Designing a minibinder against Cerasibacillus shikimate kinase

The target was shikimate kinase from Cerasibacillus, an enzyme that phosphorylates shikimate on the way to the aromatic amino acids. The site lay mostly along the helices near the C-terminal end of the sequence used here, together with nearby strands and loops.

Target sequence: MTIVYLVGFMGSGKSTIAKRLSQLWNETYADTDQEIERMYEKKIPDIFIEQGESAFRDYESKVLKNLNEPIIATGGGIVERKENIEWMKQNGTIIYLYASFHEISKRLKDDMNRPLWGHSLEKRKILYKKRQAMYEACADITVDTDEKDVETVIQDIMECLNKSCMYLASYREVIIKSKER

The binder was a 69-residue helical miniprotein, starting from: MNEAEKELMEIVKELLEVAEAQGLTDDPDYQELKALYERVKAEGIISPYVMVQGIHLAKKLHKKVKARQ

Predicted starting complex, target first:
Amino acid sequence: MTIVYLVGFMGSGKSTIAKRLSQLWNETYADTDQEIERMYEKKIPDIFIEQGESAFRDYESKVLKNLNEPIIATGGGIVERKENIEWMKQNGTIIYLYASFHEISKRLKDDMNRPLWGHSLEKRKILYKKRQAMYEACADITVDTDEKDVETVIQDIMECLNKSCMYLASYREVIIKSKER
Amino acid sequence: MNEAEKELMEIVKELLEVAEAQGLTDDPDYQELKALYERVKAEGIISPYVMVQGIHLAKKLHKKVKARQ
């Protein structure tokens, strides 16, 4: 089974895009944050308060490895553990939904349900830049979501997948050389 | 199937053939890609999810083929 993982900063639209892809592809989808809350019967802010971030990351890694839906929207912090990145690379394709810091800030205005986002502007920028580097490093495909509607983002995803097919054509020379030996 | 899709199927077929010649027929990536290839060949349709599966499996198998050169 090959899974499509959506990664990106909180507010980048991962769950919305996952749902839309599932409809277009006639496949199921899951969201790791929703599954954590369902499995442990607790809201993510309460997990952070009562058990700490380390416990949440343990739950996140466990949920990631137990989900097998064809399309998975991941939490913004999924990249904080290398074991999660390695798991996703082994089991599927990673699509980074990029959104600028400005767009994220605009989309998350007044959002009280994000434990790590309630910090000062300076801490928000530090978190954003750290995670942006991690998403870029692990992704197979990067799609810019700034100022785009859902359907445009979906079209861009499909175009990136088509370009990946063209890159397979570049491997043909290696295949031909192998047959000659 | 359109011309680009037909070309993709030929590339996958060639990759599978090289993997077979290298003794990779028991490899899980070979087996999954082979099954996917035969399904697409029989159905004549490449859905978007099947394309994602095929690309992922082909990249993994190609790495193994290249490593044996």
């Amino acid at each position: 089974m090959t899974i499509v993982y959506l990664v990106g900063f909180m507010g980048s639209g991962k769950s919305t895009i996952a749902k839309r892809l599932s409809q277009l592809w006639n496949e199921t989808y899951a969201d790791t944050d929703q599954e954590i809350e369902r499995m442990y019967e607790k809201k993510i802010p309460d997990i952070f308060i009562e058990q700490g971030e380390s416990a949440f990351r343990d739950y996140e890694s466990k949920v990631l490895k137990n989900l097998n839906e064809p399309i998975i929207a991941t939490g913004g912090g999924i990249v904080e553990r290398k074991e999660n990145i390695e798991w996703m690379k082994q089991n599927g394709t990673i699509i980074y939904l990029y959104a600028s810091f400005h767009e994220i800030s605009k989309r998350l205005k007044d959002d009280m349900n994000r434990p790590l986002w309630g910090h000062s502007l300076e801490k928000r920028k530090i978190l954003y830049k750290k995670r942006q580097a991690m998403y870029e490093a692990c992704a197979d495909i990067t799609v810019d979501t700034d100022e785009k509607d859902v359907e445009t983002v979906i079209q861009d995803i499909m175009e990136c997948l088509n370009k990946s097919c063209m890159y397979l054509a570049s491997y043909r020379e290696v295949i031909i050389k192998s047959k000659e030996r | 199937m359109n011309e680009a899709e037909k070309e993709l199927m030929e590339i996958v077929k060639e990759l599978l053939e090289v993997a077979e010649a290298q003794g990779l027929t028991d490899d899980p990536d070979y087996q999954e890609l082979k099954a996917l290839y035969e399904r697409v060949k029989a159905e004549g349709i490449i859905s978007p999810y099947v394309m994602v599966q095929g690309i992922h499996l082909a990249k993994k198998l190609h790495k193994k083929v290249k490593a044996r050169q």

All structures and outcomes below were computed, and none was checked by experiment. Each step added mutations to the working design, meaning the best one so far, and was compared against it. The starting binder could not be placed on the target with confidence.

Step 1 made L15S and K60V, and the predicted consequence was unchanged binding. The mutations removed a leucine from binder helix 1 and a positive charge from helix 3. The binder still had no reliable placement, leaving no contacts to compare, and neither was kept.

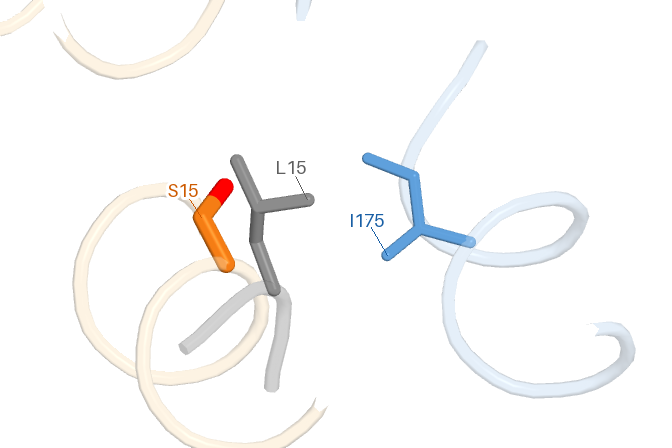
L15S near target I175, with the old side chain in gray, the new one in orange and the target in blue. The close-ups each come from a single predicted structure, whose polar contacts are dashed; the discussion ignores those that don't recur across predictions.

In step 2, as a result of I11V and H62Y, predicted affinity was gained. The binder now settled on the target, with V11 in helix 1 against target L168 and R172, and Y62 in helix 3 against target Y171 and V174. A compact hydrophobic group and a broad aromatic ring plausibly suited this largely nonpolar helix face, though their contributions could not be separated. Both entered the working design.

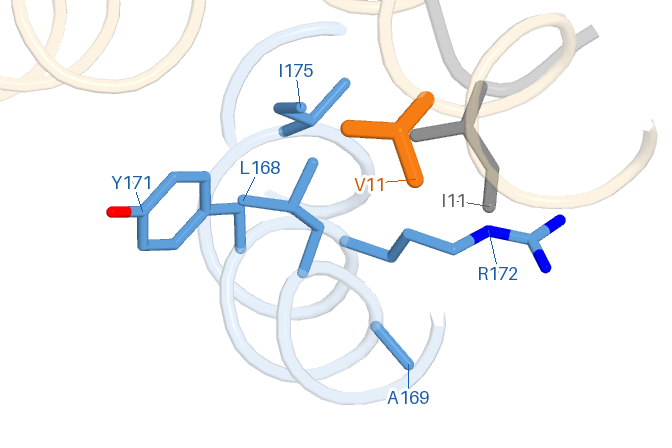
I11V with target L168, A169, Y171, R172 and I175.

In step 3, with N2L and P48I, modelled binding suffered. Binder N2 had only grazed target N162, and leucine made no lasting contact. At the start of helix 3, I48 lay against target W25 and M158 just as proline had, while binder A4 picked up target C165. These contacts did not explain the decline, and the pair was dropped.

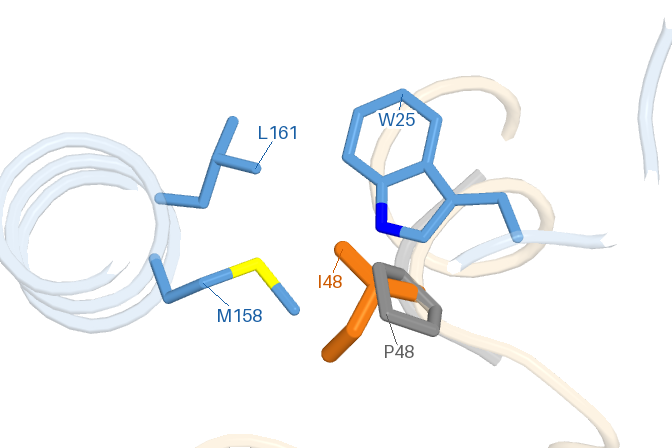
P48I with target W25, M158 and L161.

When V11G and V52I went into the binder in step 4, predicted affinity fell sharply. V11 had rested on target L168 and R172, and V52 on target V4, W25 and L161, but the mutant could no longer be placed reliably. Glycine removes a packing side chain and destabilizes helices, while isoleucine may have crowded a snug spot. Either could have been responsible, and both were discarded.

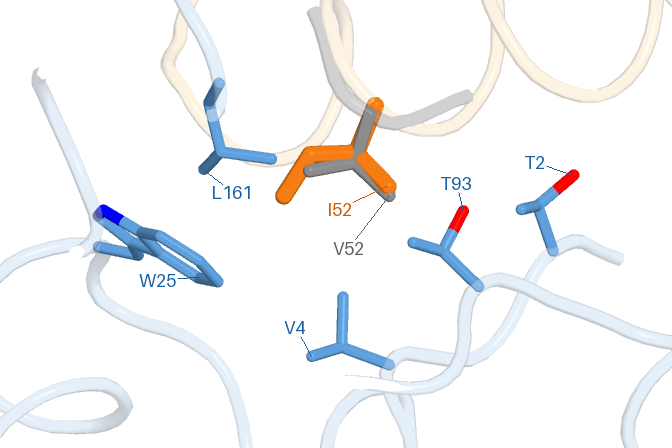
V52I with target T2, V4, W25, T93 and L161.

Step 5 made A4S and V52A, with weaker predicted binding as the consequence. Binder A4 had packed against target N162 and M166, whereas serine only brushed those and C165. Alanine at 52 gave up valine's packing for glancing contacts with target T2, V4, T93 and L161. Both spots seemed to need more nonpolar surface than these residues offered, and the working design stayed as it was.

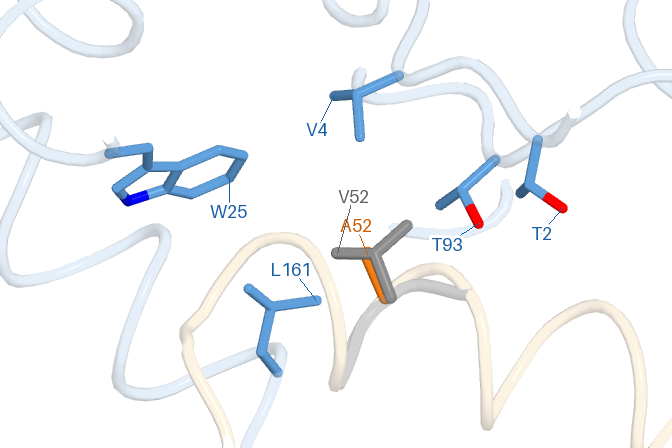
V52A with target T2, V4, W25, T93 and L161.

As a result of A4P and E7V in step 6, predicted affinity rose greatly. Proline kept alanine's contacts with target N162 and M166, and its rigid ring is often well accommodated in a helix's first turn. E7 had touched target M166 and formed a salt bridge with R172, while V7 packed on M166 and A169, probably a better match for those nonpolar residues.

Binder E10 took over the bridge to R172, and binder V11 and Q69 reached target Y171 and V174, respectively. The gain belonged to the pair, and both were carried forward.

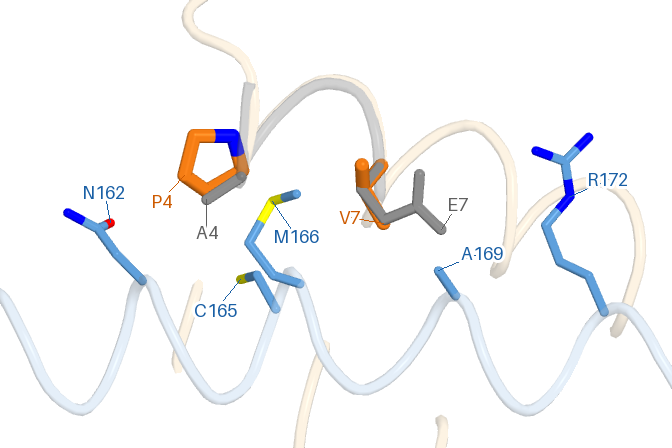
E7V and A4P with target N162, C165, M166, A169 and R172.

With P48G and M51Q in step 7, modelled binding was essentially unaffected. Glycine only skimmed target W25, M158 and L161, where proline had packed on the first two. Glutamine kept methionine's contact with target C165 but lost L161. Meanwhile binder Y49 replaced V52 against target W25, which may have offset the thinner packing. Neither mutation was adopted here.

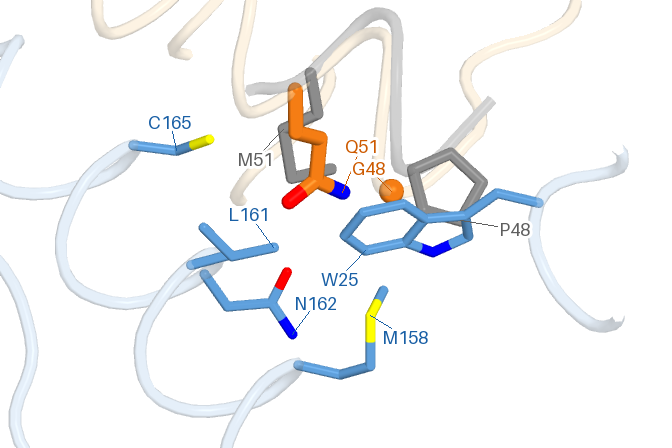
M51Q and P48G with target W25, M158, L161, N162 and C165.

Putting in P4S and Y62V in step 8 made predicted affinity fall steeply. Serine kept target N162 but traded M166 for C165. Valine, apparently too short to span the gap, lost tyrosine's hold on target Y171 and V174. Binder V7, V11 and V52 each lost a contact too, although H56 gained target N91. The pair was rejected.

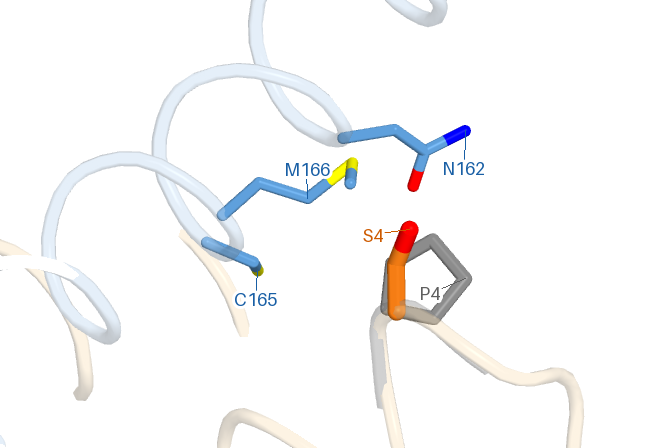
P4S with target N162, C165 and M166.

The expected consequence of V18S and Y49H in step 9 was preserved binding. V18 had packed against target I175, S178 and K179, while serine just grazed I175 and K179. Histidine retained tyrosine's hydrogen bond to the backbone of target T2 and its packing on E27 and P70, though not its packing on T2. The smaller ring seemed able to do much the same job, but neither mutation was kept.

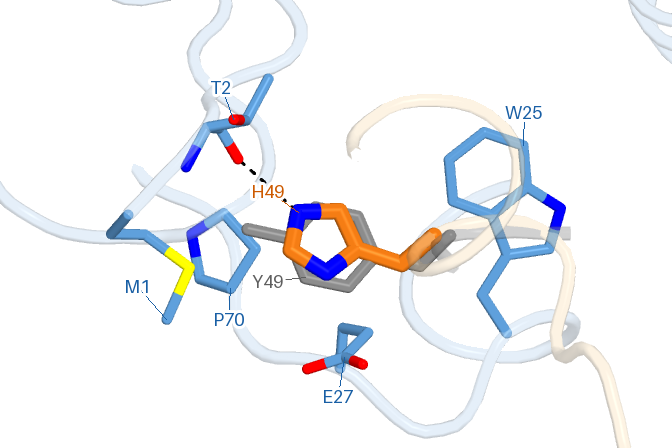
Y49H with target M1, T2, W25, E27 and P70.

As a result of P4K and Y62V in step 10, much predicted affinity was lost. Neither new side chain held a steady contact, so proline's packing on target N162 and M166 and tyrosine's on Y171 and V174 disappeared. Binder E3 and V7 also came off the M166 region, despite a few new contacts elsewhere. Y62V was shared with step 8, making it a suspect, but P4 was replaced both times too. Both mutations were discarded.

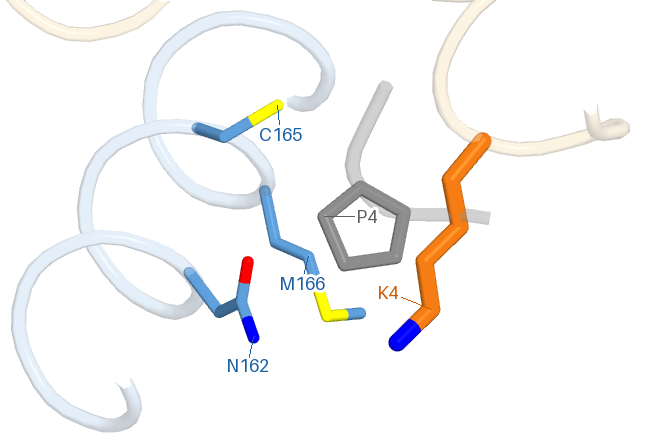
P4K with target N162, C165 and M166.

For E14F and K60R in step 11, modelled binding was about the same. E14 had formed a salt bridge with target R172 and touched I175, whereas phenylalanine packed on R172, I175 and I176, perhaps replacing charge pairing with nonpolar contact. K60 had hydrogen bonded to the backbone of target Q90, and arginine also bonded to that residue. The working design did not change.

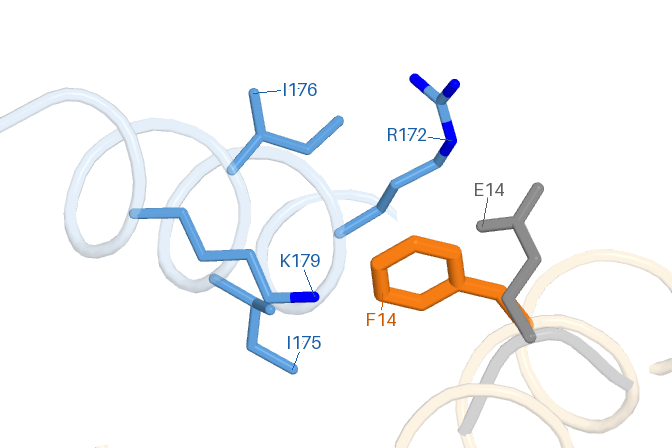
E14F with target R172, I175, I176 and K179.

When E10N and E14L were introduced in step 12, predicted affinity held. Both salt bridges to target R172 went, with N10 hydrogen bonding to it instead and L14 packing against it and I175. This suggested that the arginine did not require an acidic partner. The pair was not retained.

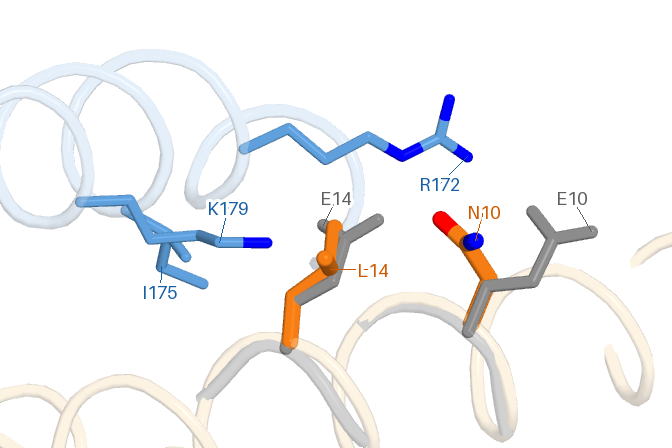
E14L and E10N with target R172, I175 and K179.

Step 13 made V7M and A58T, and the computed consequence was little change in binding. Methionine covered target M166 and A169 as valine had, suggesting some freedom in nonpolar size. Threonine packed on target L168 and Y171, which alanine had only brushed, but binder V11 lost Y171 and other contacts shifted. Neither mutation was kept.

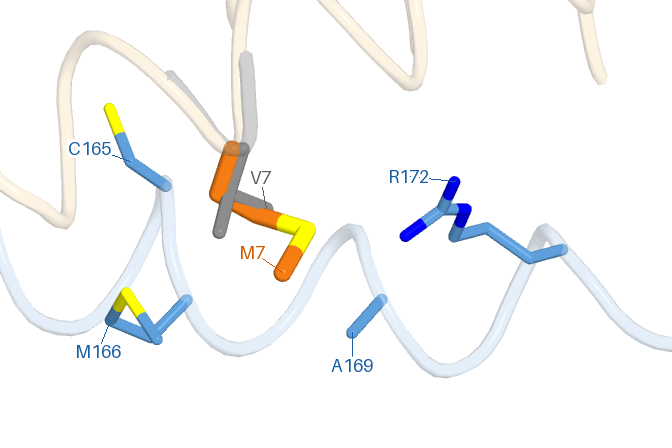
V7M with target C165, M166, A169 and R172.

As a result of E10S and E14D in step 14, predicted affinity was neither gained nor lost. Serine replaced the salt bridge to target R172 with a hydrogen bond. Aspartate kept the contact with target I175 but paired with K179 instead of R172. This charged patch again appeared accommodating, and the working design stood.

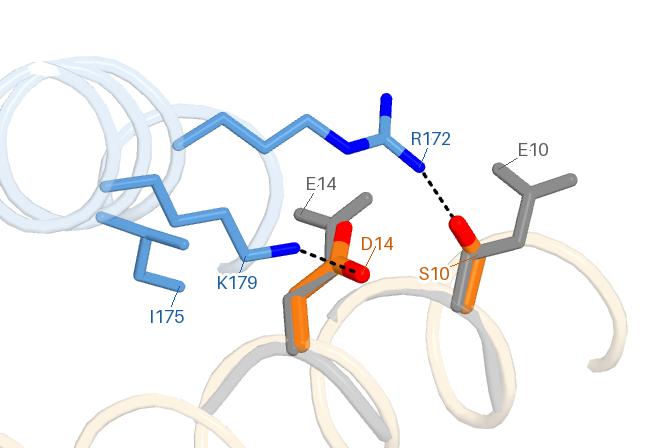
E14D and E10S with target R172, I175 and K179.

With E10S, P48G and H56R in step 15, modelled binding improved. S10 again hydrogen bonded to target R172 in place of a salt bridge, and G48 again loosened contact with W25 and M158. H56 had packed on target T2 and G92 and hydrogen bonded to the backbones of Q90 and G92. Arginine kept all of this and added the backbone of K89, as might suit a long side chain with several donors facing carbonyls at a helix end.

Binder Y49 gained target V4 and W25, and M51 gained N162, while V52 lost W25 and K60 lost its bond to Q90. Since E10S and P48G had appeared in neutral pairs, H56R was the likeliest contributor, but it was never tried alone. All three joined the working design.

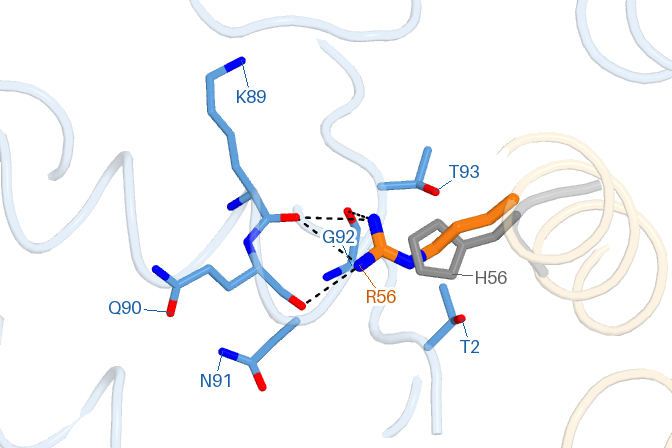
H56R with target T2, K89, Q90, N91, G92 and T93.

When I55L, K59D and Q69N went in at step 16, predicted affinity stayed level. Leucine kept isoleucine's contacts with target S164 and C165 and exchanged L161 for L168. D59 hydrogen bonded to target Y171, which lysine had scarcely reached. N69 kept glutamine's bond to target S178 but lost the one to the V174 backbone. These trades seemed to balance, and none was adopted.

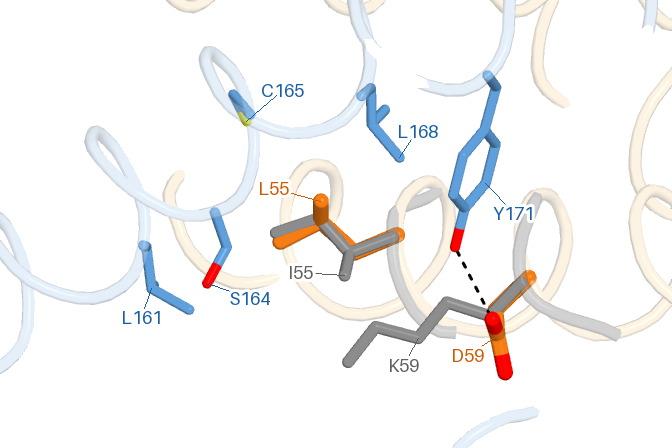
I55L and K59D with target L161, S164, C165, L168 and Y171.

Step 17 made I55W and Y62W, and the consequence was far weaker predicted binding. W55 kept target S164 but left L161 and C165 for T93, I141 and L168. W62 kept target V174 but exchanged Y171 for I175. Binder V11, E14 and M51 each lost a packing contact, suggesting that one or both bulky rings disturbed the fit. Both were rejected.

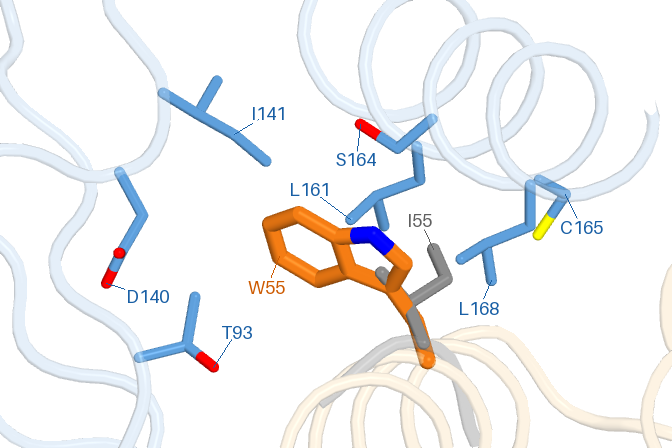
I55W with target T93, D140, I141, L161, S164, C165 and L168.

The best design overall came from step 15 and carried A4P, E7V, E10S, I11V, P48G, H56R and H62Y. It had a confidently modelled interface and was predicted to bind far better than the start.

Final sequence: MNEPEKVLMSVVKELLEVAEAQGLTDDPDYQELKALYERVKAEGIISGYVMVQGIRLAKKLYKKVKARQ

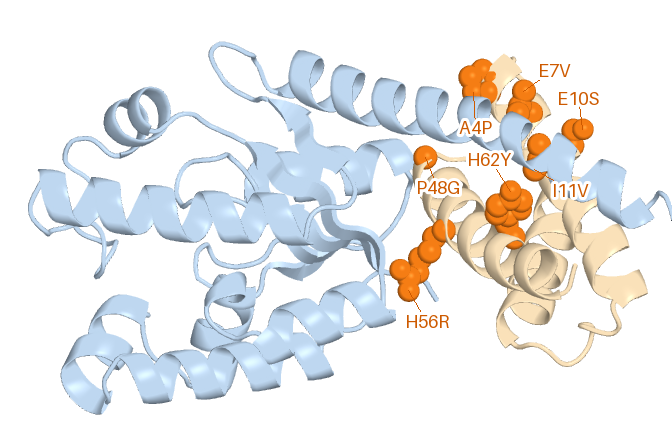
The whole final complex, with the target in pale blue, the binder in pale orange and side chains that differ from the start as orange spheres.

For this target, the predictions favored binder helices 1 and 3 lying along the nonpolar surface from target L161 to I175. On helix 1, that meant proline at 4 against target N162 and M166, valine or methionine at 7 over M166 and A169, and valine at 11 against L168, Y171 and R172. On helix 3, it meant valine at 52 against target V4, T93 and L161, isoleucine or leucine at 55 over S164 and C165, arginine at 56 bonding to the K89, Q90 and G92 backbones, and tyrosine at 62 on Y171 and V174.

Binder positions 10 and 14 were permissive, with acidic or neutral polar residues accepted at 10 and acidic or hydrophobic ones at 14. The predictions disfavored designs with serine or lysine at 4, glycine at 11, alanine or isoleucine at 52, tryptophan at 55, or valine or tryptophan at 62, and also the N2L and P48I pair. Since all of these came in pairs, each is a warning rather than an isolated effect.